Reading the interface of a minibinder for a Niabella DUF2383 protein

The target is a DUF2383 domain-containing protein from Niabella, and the sequence used here may represent a single domain of it.

Target sequence: MHPTDNTIQETEALNDLLQINMDKITLYEKLKRYCAGCYLAEIIEELIQQSRSFVEVLRSCIPETAYNNPGVLSHTIYRLWNDLRALYSVNETLGLLAALEYNEDATIRAYEIVLSDLFQNDALCSLLKHQKELLLNNQKTIRLLQLPGKTPDQ

The site is a mostly helical surface, where aliphatic and aromatic side chains lie among charged ones. The design that faces it is a helical minibinder of 91 residues.

Starting binder sequence: SSALEYLRYGAEKHVEYLEKMKPEVSREAAEYLREGLRGLFRRLGIDEDDIEYFMEKLREIRDSPQEERRELMIEVLKEVAELLRRLEEEQ

Co-folded model of the target and the binder:
Amino acid sequence: MHPTDNTIQETEALNDLLQINMDKITLYEKLKRYCAGCYLAEIIEELIQQSRSFVEVLRSCIPETAYNNPGVLSHTIYRLWNDLRALYSVNETLGLLAALEYNEDATIRAYEIVLSDLFQNDALCSLLKHQKELLLNNQKTIRLLQLPGKTPDQ
Amino acid sequence: SSALEYLRYGAEKHVEYLEKMKPEVSREAAEYLREGLRGLFRRLGIDEDDIEYFMEKLREIRDSPQEERRELMIEVLKEVAELLRRLEEEQ
């Protein structure tokens, strides 16, 4: 009668990633509105849809009752740094790509930490590694867009 | 712990951002960081003397002249990262 300890640890870690992806969707919806009519809006929409897909998969891995019990610490840390980042004064043009890069990087890091802590679930690890691989592709794309001459319609 | 590492990573990324983009840092940003770190440090079990040190430093940054705030924020975030790195190694 003690599967609860392993289930609790796995559930907390998955819920942290679930909450992070939901927060990312909310933030990216706001960023998309600021760039309406530019090519970045399409890229941001693709990132939003990717995170929605991640949310659906992550929800299938935890009981519905856990949805309202967010992973306590990693989500709180993510919110602190994202909210702080939003309080800095930056011009909007330079800030958009930097905001996307920051959030993809922070999301990737959260996945790395969860993966380092997972113990007895090869299927779950494979799933999270796949999601991380897609996030790494996002990171590469955003970094390429920051190179001189790569952002024609800002 | 994993939380220490994630908190440190965020501090390091903020240092990078502040150094690269050179934004203005408001009084509100300094106060937000102060209150947020107070809560997180307590939940992480960080020694109260260390917490008090950072709370006072962030209060001083909040109250500093605008033109000094970014560099002071960079300095305190580097100190936060160093504390967390040390604690991670003691684990």

At the outset, the binder's first helix runs past target residues Ile77, Trp81 and Tyr88 and the target stretch from Tyr102 to Ile113. Its second helix covers target Leu73, Leu80, Leu84 and their neighbours, and its fourth also reaches target Trp81.

All structures and outcomes here are a model's predictions, and none is a laboratory measurement. Each variant makes one or more swaps in the binder and is compared with its parent, the best design up to that point.

What happens when p.Ala11Gln puts a longer, polar side chain into the binder's first helix?

Result: Predicted affinity is about the same. Binder Ala11 rests against target Trp81, and glutamine keeps that contact without finding another partner. Elsewhere, the backbone of binder Tyr6 gains a hydrogen bond to the same tryptophan, while binder Lys13 loses its salt bridge to target Asp105. The extra length seems to be tolerated, but the starting design remains the parent.

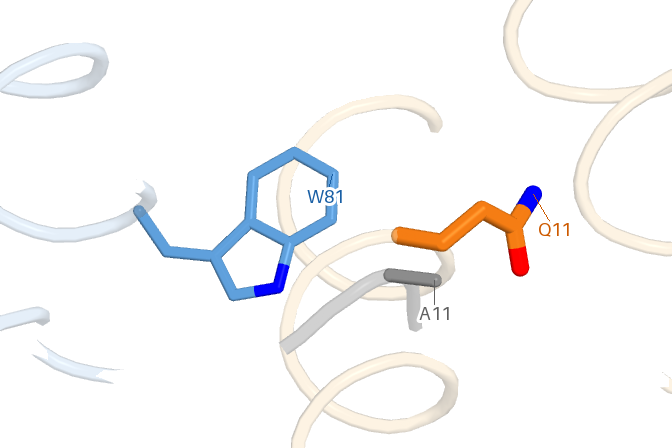
The p.Ala11Gln swap beside target Trp81, with the old side chain in gray, the new one in orange and the target residue in blue. In every panel, a dashed line is a polar contact in that particular model; the text follows the consensus of the predictions, so the two can differ.

How does the binder fare with p.His14Gln in the first helix and p.Leu83Phe in the fourth?

Result: The pair is predicted to strengthen binding. Binder His14 touches target Trp81, Leu84, Arg85 and Tyr88, and forms hydrogen bonds with the Trp81 backbone and with Tyr88. Glutamine, whose flexible amide can both donate and accept, preserves those bonds and still lies against target Trp81 and Leu84. Binder position 83 makes no lasting contact with the target as either leucine or phenylalanine.

Further along, binder Tyr6 gains a hydrogen bond to target Asp16, and binder Glu5 trades its salt bridge with target Arg109 for contact with target Ile113. Because the swaps arrive together, neither can take the credit alone. Both are carried forward in the new parent.

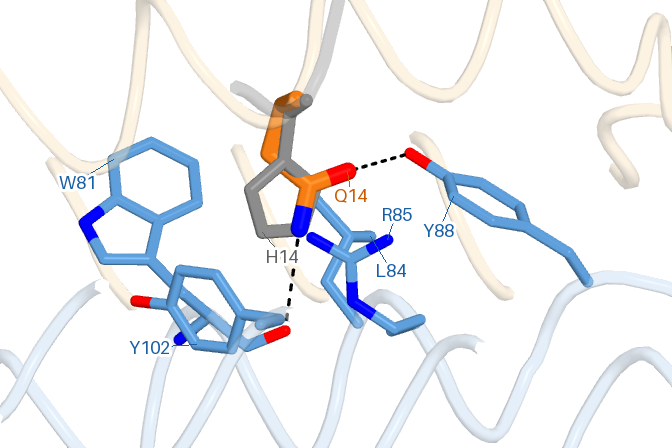
The p.His14Gln swap among target Trp81, Leu84, Arg85, Tyr88 and Tyr102.

Does it matter if p.Leu18Ile moves the branch point of a side chain in the first helix?

Result: The variant comes out about level with the parent in the prediction. Leucine and isoleucine both lean on target Tyr88, which suggests that this ring accepts either hydrophobic shape. Binder Glu5 regains its salt bridge to target Arg109, and the hydrogen bond from binder Tyr6 moves from target Asp16 to the backbone of target Ala106. The swap is not kept.

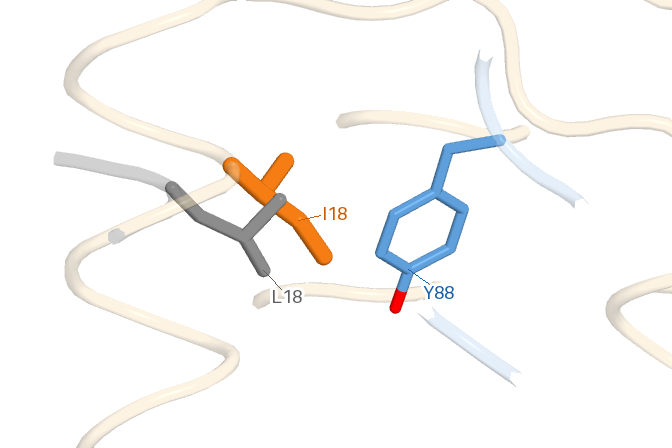
The p.Leu18Ile swap next to target Tyr88.

What follows when p.Tyr6Val replaces an aromatic residue near the start of the first helix with a small, branched one?

Result: Predicted affinity falls sharply. In the parent, binder Tyr6 spans target Ser74, Ile77, Ala110 and Ile113 and forms a hydrogen bond with target Asp16. Valine reaches only target Ile77 and Tyr78. Its neighbours lose contacts too, binder Glu5 with target Ile113 and binder Tyr9 with target Asp105. Valine is probably too short to bridge these target helices, and it has no polar tip to offer. The parent keeps its tyrosine.

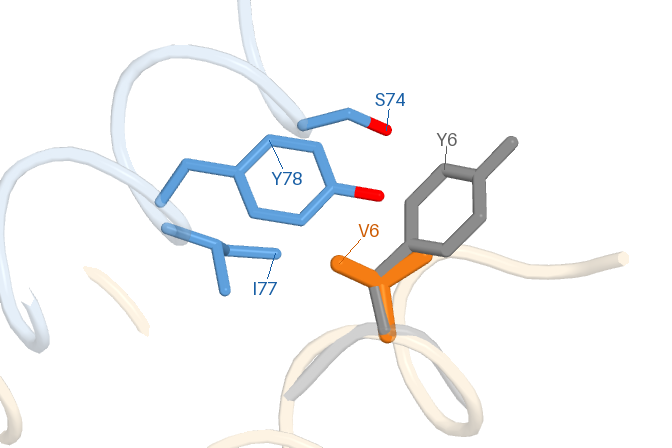
The p.Tyr6Val swap with target Ser74, Ile77 and Tyr78, the old binder laid onto the new pose.

What does a large indole ring do in the first helix, as in p.Leu18Trp?

Result: Predicted binding hardly changes. Where leucine touches only target Tyr88, tryptophan also reaches target Leu84 and adds a hydrogen bond to that tyrosine. Meanwhile, binder Tyr6 again exchanges target Asp16 for the target Ala106 backbone. Additional contacts at one position do not necessarily make a better design, and the parent stays as it is.

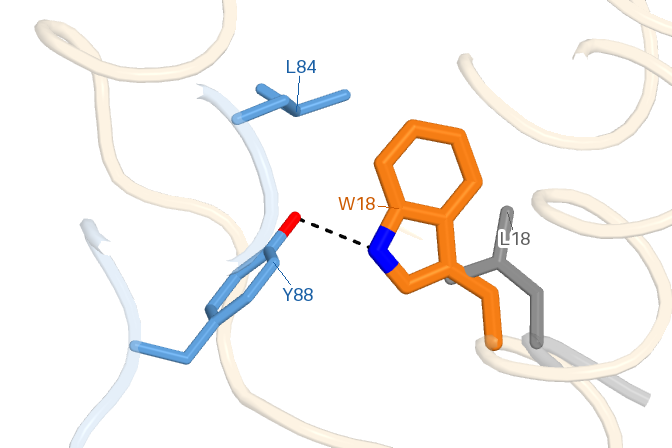
The p.Leu18Trp swap alongside target Leu84 and Tyr88.

What if p.Gln14Gly removes a side chain from the first helix altogether?

Result: Predicted affinity holds roughly steady. Glycine gives up the glutamine's contacts with target Trp81 and Leu84, along with its hydrogen bonds to the target Trp81 backbone and target Tyr88. Glycine also tends to destabilize helices, so a penalty would be a reasonable guess. The contacts do not explain why none appears, though the outcome suggests that this side chain is dispensable. Gln14 stays in the parent.

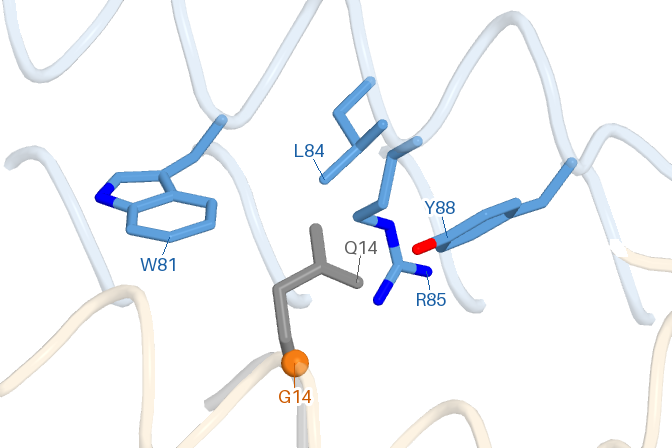
The p.Gln14Gly swap near target Trp81, Leu84, Arg85 and Tyr88.

How do p.Tyr6Phe in the first helix and p.Leu40Tyr in the second work out together?

Result: The variant comes out far behind in the prediction. The binder cannot be placed reliably on the target, so there are no new contacts to read. Phenylalanine lacks the hydroxyl that lets binder Tyr6 bond to target Asp16. At binder position 40, a bulkier and more polar ring replaces a leucine nestled against target Thr76, Ile77 and Leu80. The missing hydroxyl, crowding by the new ring, or both could be responsible. Neither swap is kept.

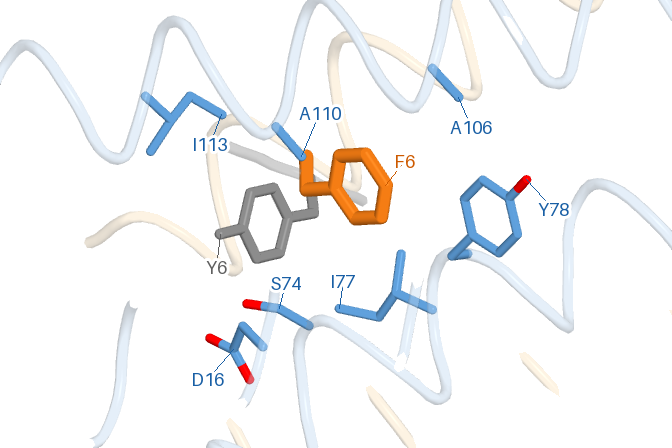
The p.Tyr6Phe swap with target Asp16, Ser74, Ile77, Tyr78, Ala106, Ala110 and Ile113.

What does p.Tyr6Met do, with a long, flexible side chain in place of the ring?

Result: It is predicted to weaken binding greatly. Methionine touches target Ser74 and Ile77 but loses the tyrosine's links to target Asp16, Ala110 and Ile113. Binder Glu5 and Tyr9 lose the same contacts as they do with valine, although binder Arg43 gains a hydrogen bond to the backbone of target Gly71. Taken together, valine and methionine suggest that hydrophobicity alone is insufficient here, and that a broad ring with a polar tip suits the site. The parent is unchanged.

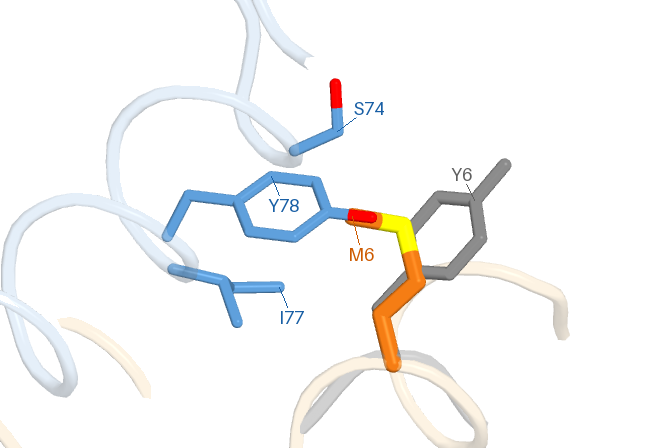
The p.Tyr6Met swap with target Ser74, Ile77 and Tyr78, the old binder superimposed on the new pose.

Does a positive charge in the loop between the binder's first two helices, from p.Ser26Lys, make a difference?

Result: There is little difference in predicted affinity. Serine has no persistent contact with the target, and lysine only grazes target Ser89. Elsewhere one salt bridge replaces another, as binder Glu5 pairs with target Arg109 and binder Lys13 parts from target Asp105. The new lysine probably remains mostly in solvent, and it is not carried forward.

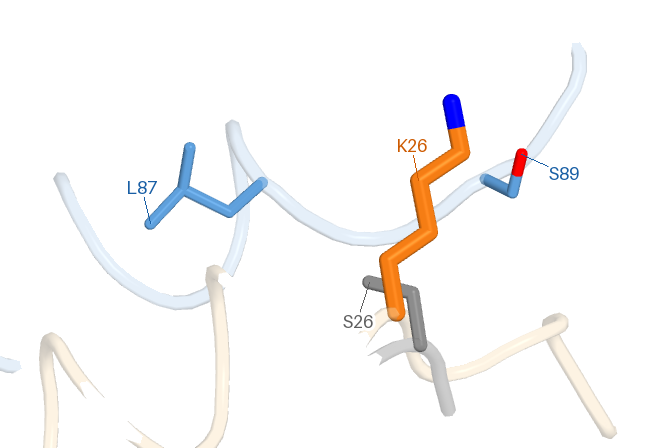
The p.Ser26Lys swap near target Leu87 and Ser89.

What comes of p.Leu77Tyr, where the binder's fourth helix meets the target?

Result: The prediction puts variant and parent roughly even. Tyrosine maintains the leucine's contact with target Trp81 and adds a hydrogen bond to target Tyr88. In the second helix, binder Tyr32 gains contact with target Leu84, but binder Leu33 and Leu40 both lose touch with target Leu80. The gains and losses may offset each other. The parent retains its leucine.

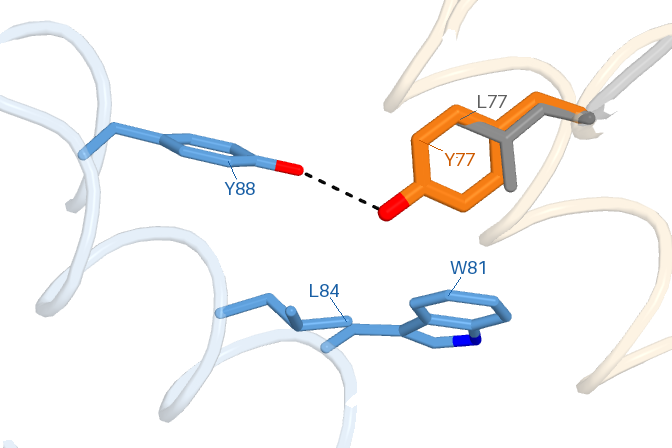
The p.Leu77Tyr swap with target Trp81, Leu84 and Tyr88.

How does the interface respond when p.Gly10Glu adds an acidic side chain to the first helix?

Result: Predicted affinity decreases steeply. Binder Gly10 makes only glancing contact with target Trp81 and Tyr102, and with glutamate the model finds no dependable arrangement of the complex. A plausible reading is that glycine lets the helix approach these rings closely, leaving little room for a larger, charged group that needs water around it. A residue can matter through the space it leaves free. The glycine stays.

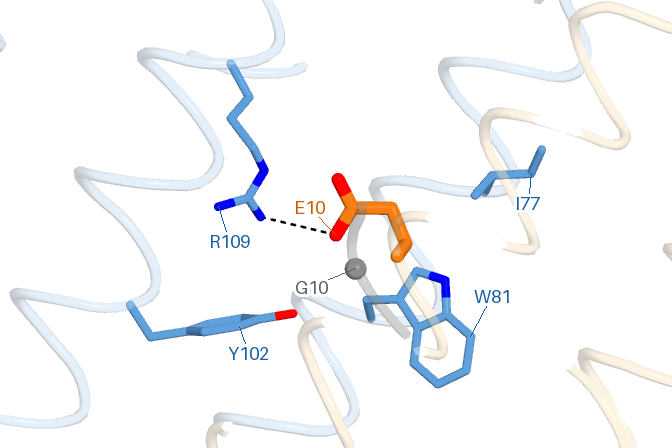
The p.Gly10Glu swap among target Ile77, Trp81, Tyr102 and Arg109.

What happens when p.Glu88Met removes a charge near the end of the binder's fourth helix?

Result: The swap is predicted to boost binding. Neither glutamate nor methionine at this position stays in contact with the target. The differences appear elsewhere: binder Glu5 forms a salt bridge with target Arg109, and binder Lys20 gains a hydrogen bond to target Gln146. The effect may be indirect, but the contacts do not show how it arises. This variant becomes the parent.

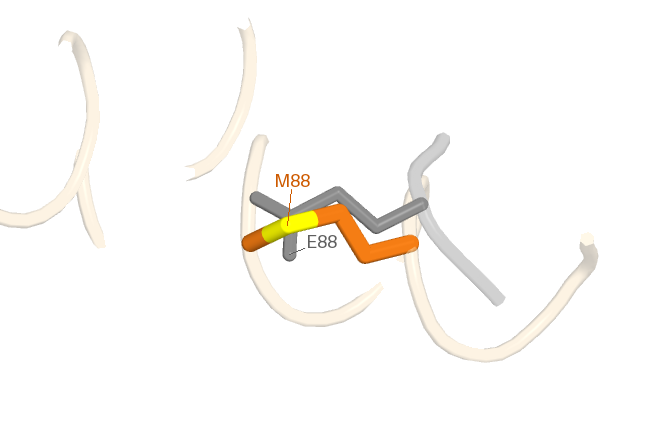
The p.Glu88Met swap, with no target residue near enough to be drawn.

What is the effect of combining p.Leu7Tyr and p.Tyr17Gln, both in the first helix?

Result: Together they are predicted to diminish binding severely. Binder Leu7 lies against target Ile77 and Trp81, whereas the tyrosine leaves that hydrophobic patch and forms a hydrogen bond with target Asp23. At binder position 17, glutamine still meets target Arg85 and Tyr88 but no longer reaches target Ala98.

The whole binder shifts, and its Tyr6 leaves target Ser74, Ala110 and Ile113 for target Asn103 and Ala106. That displacement may account for the loss, though it cannot be assigned to either swap alone. Both are left behind.

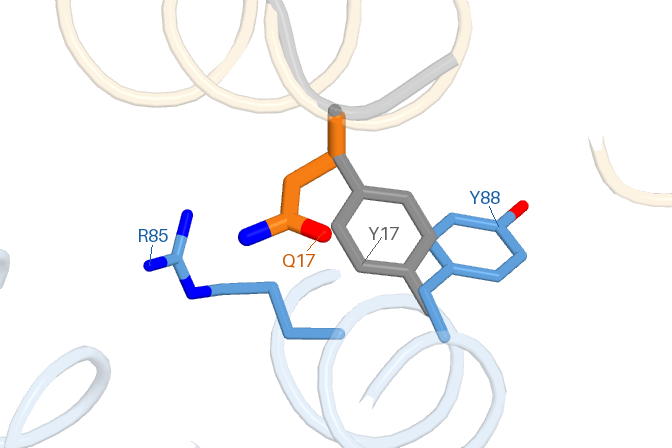
The p.Tyr17Gln swap with target Arg85 and Tyr88, the old binder overlaid on the new pose.

Does it matter if p.Tyr9Phe takes the hydroxyl off a ring in the first helix?

Result: Predicted affinity rises. Phenylalanine sits against target Asp105, Ala106 and Arg109, just as tyrosine does, while the hydrogen bond between binder Lys20 and target Gln146 disappears. In the parent, Tyr9 makes no hydrogen bond to the target, so removing its hydroxyl may spare the cost of partly burying an unpaired polar group. This is an inference, since the contacts themselves show no gain. Phe9 is carried into the new parent.

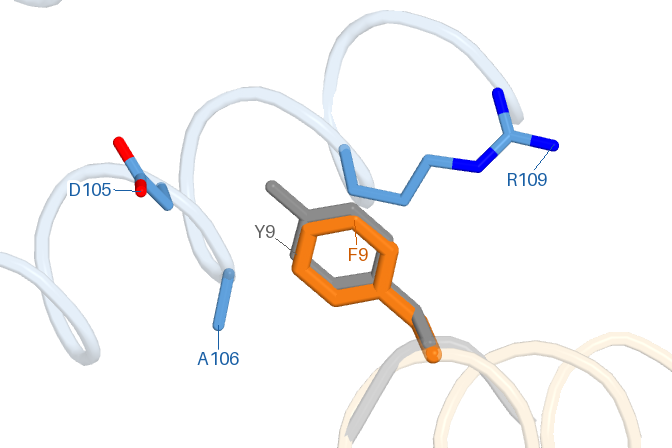
The p.Tyr9Phe swap beside target Asp105, Ala106 and Arg109.

How does p.Leu18Ile fare now that the parent also carries Phe9 and Met88?

Result: Predicted affinity is again essentially unchanged. Either side chain rests on target Tyr88, and the other contacts stay the same. This fits the earlier suggestion that binder position 18 accepts several hydrophobic shapes. The leucine is retained.

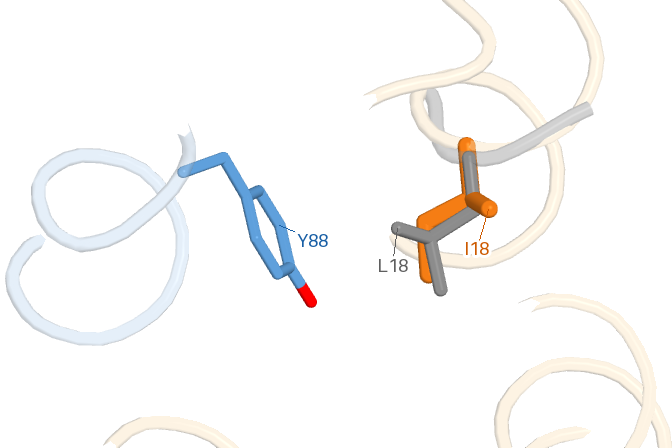
The p.Leu18Ile swap shown with target Tyr88.

The best design overall carries p.Tyr9Phe, p.His14Gln, p.Leu83Phe and p.Glu88Met. It comes out far ahead of the starting design in the prediction, and its interface is modelled with confidence.

Final binder sequence: SSALEYLRFGAEKQVEYLEKMKPEVSREAAEYLREGLRGLFRRLGIDEDDIEYFMEKLREIRDSPQEERRELMIEVLKEVAEFLRRLMEEQ

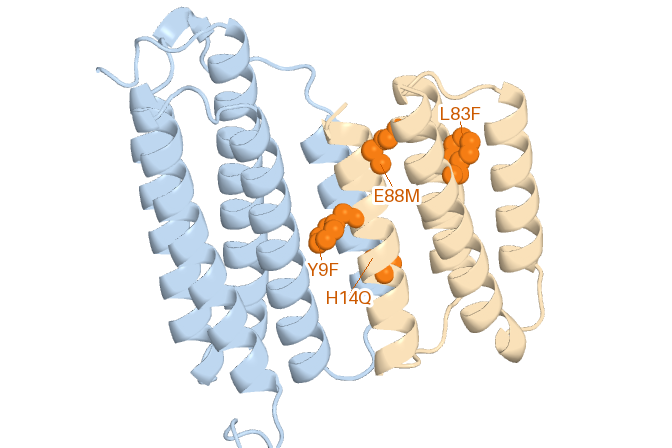
The whole final complex, with the target in pale blue, the binder in pale orange and the side chains that differ from the start as orange spheres.

So what does this target want from a binder? In the first helix, the predictions favor tyrosine at position 6, with its ring spanning target Ile77, Ala110 and Ile113. Its hydrogen bond goes to target Asp16 in the final design, although variants that use the target Ala106 backbone fare about as well as their parent. They also favor phenylalanine over tyrosine at binder position 9, and glycine over glutamate at position 10.

Around these positions, the favored design covers the target's Ile77, Leu80, Trp81 and Leu84 with binder leucines 7, 33, 40 and 77, and meets target Tyr88 with binder Tyr17 and Leu18. Binder Glu5 and Lys13 pair with target Arg109 and Asp105, respectively, though these salt bridges come and go without tracking the outcome. Binder positions 11, 14, 18, 26 and 77 tolerate the alternatives tried. Binder Met88, and the combination of Gln14 with Phe83, are favored for reasons the contacts leave open.

The predictions argue against replacing the ring at binder position 6 with a nonaromatic hydrophobic side chain, and against a long acidic one at position 10. They also disfavor p.Tyr6Phe with p.Leu40Tyr, and p.Leu7Tyr with p.Tyr17Gln, each judged only as a pair. Above all, they favor preserving the close fit of the first helix around binder Tyr6, Phe9 and Gly10.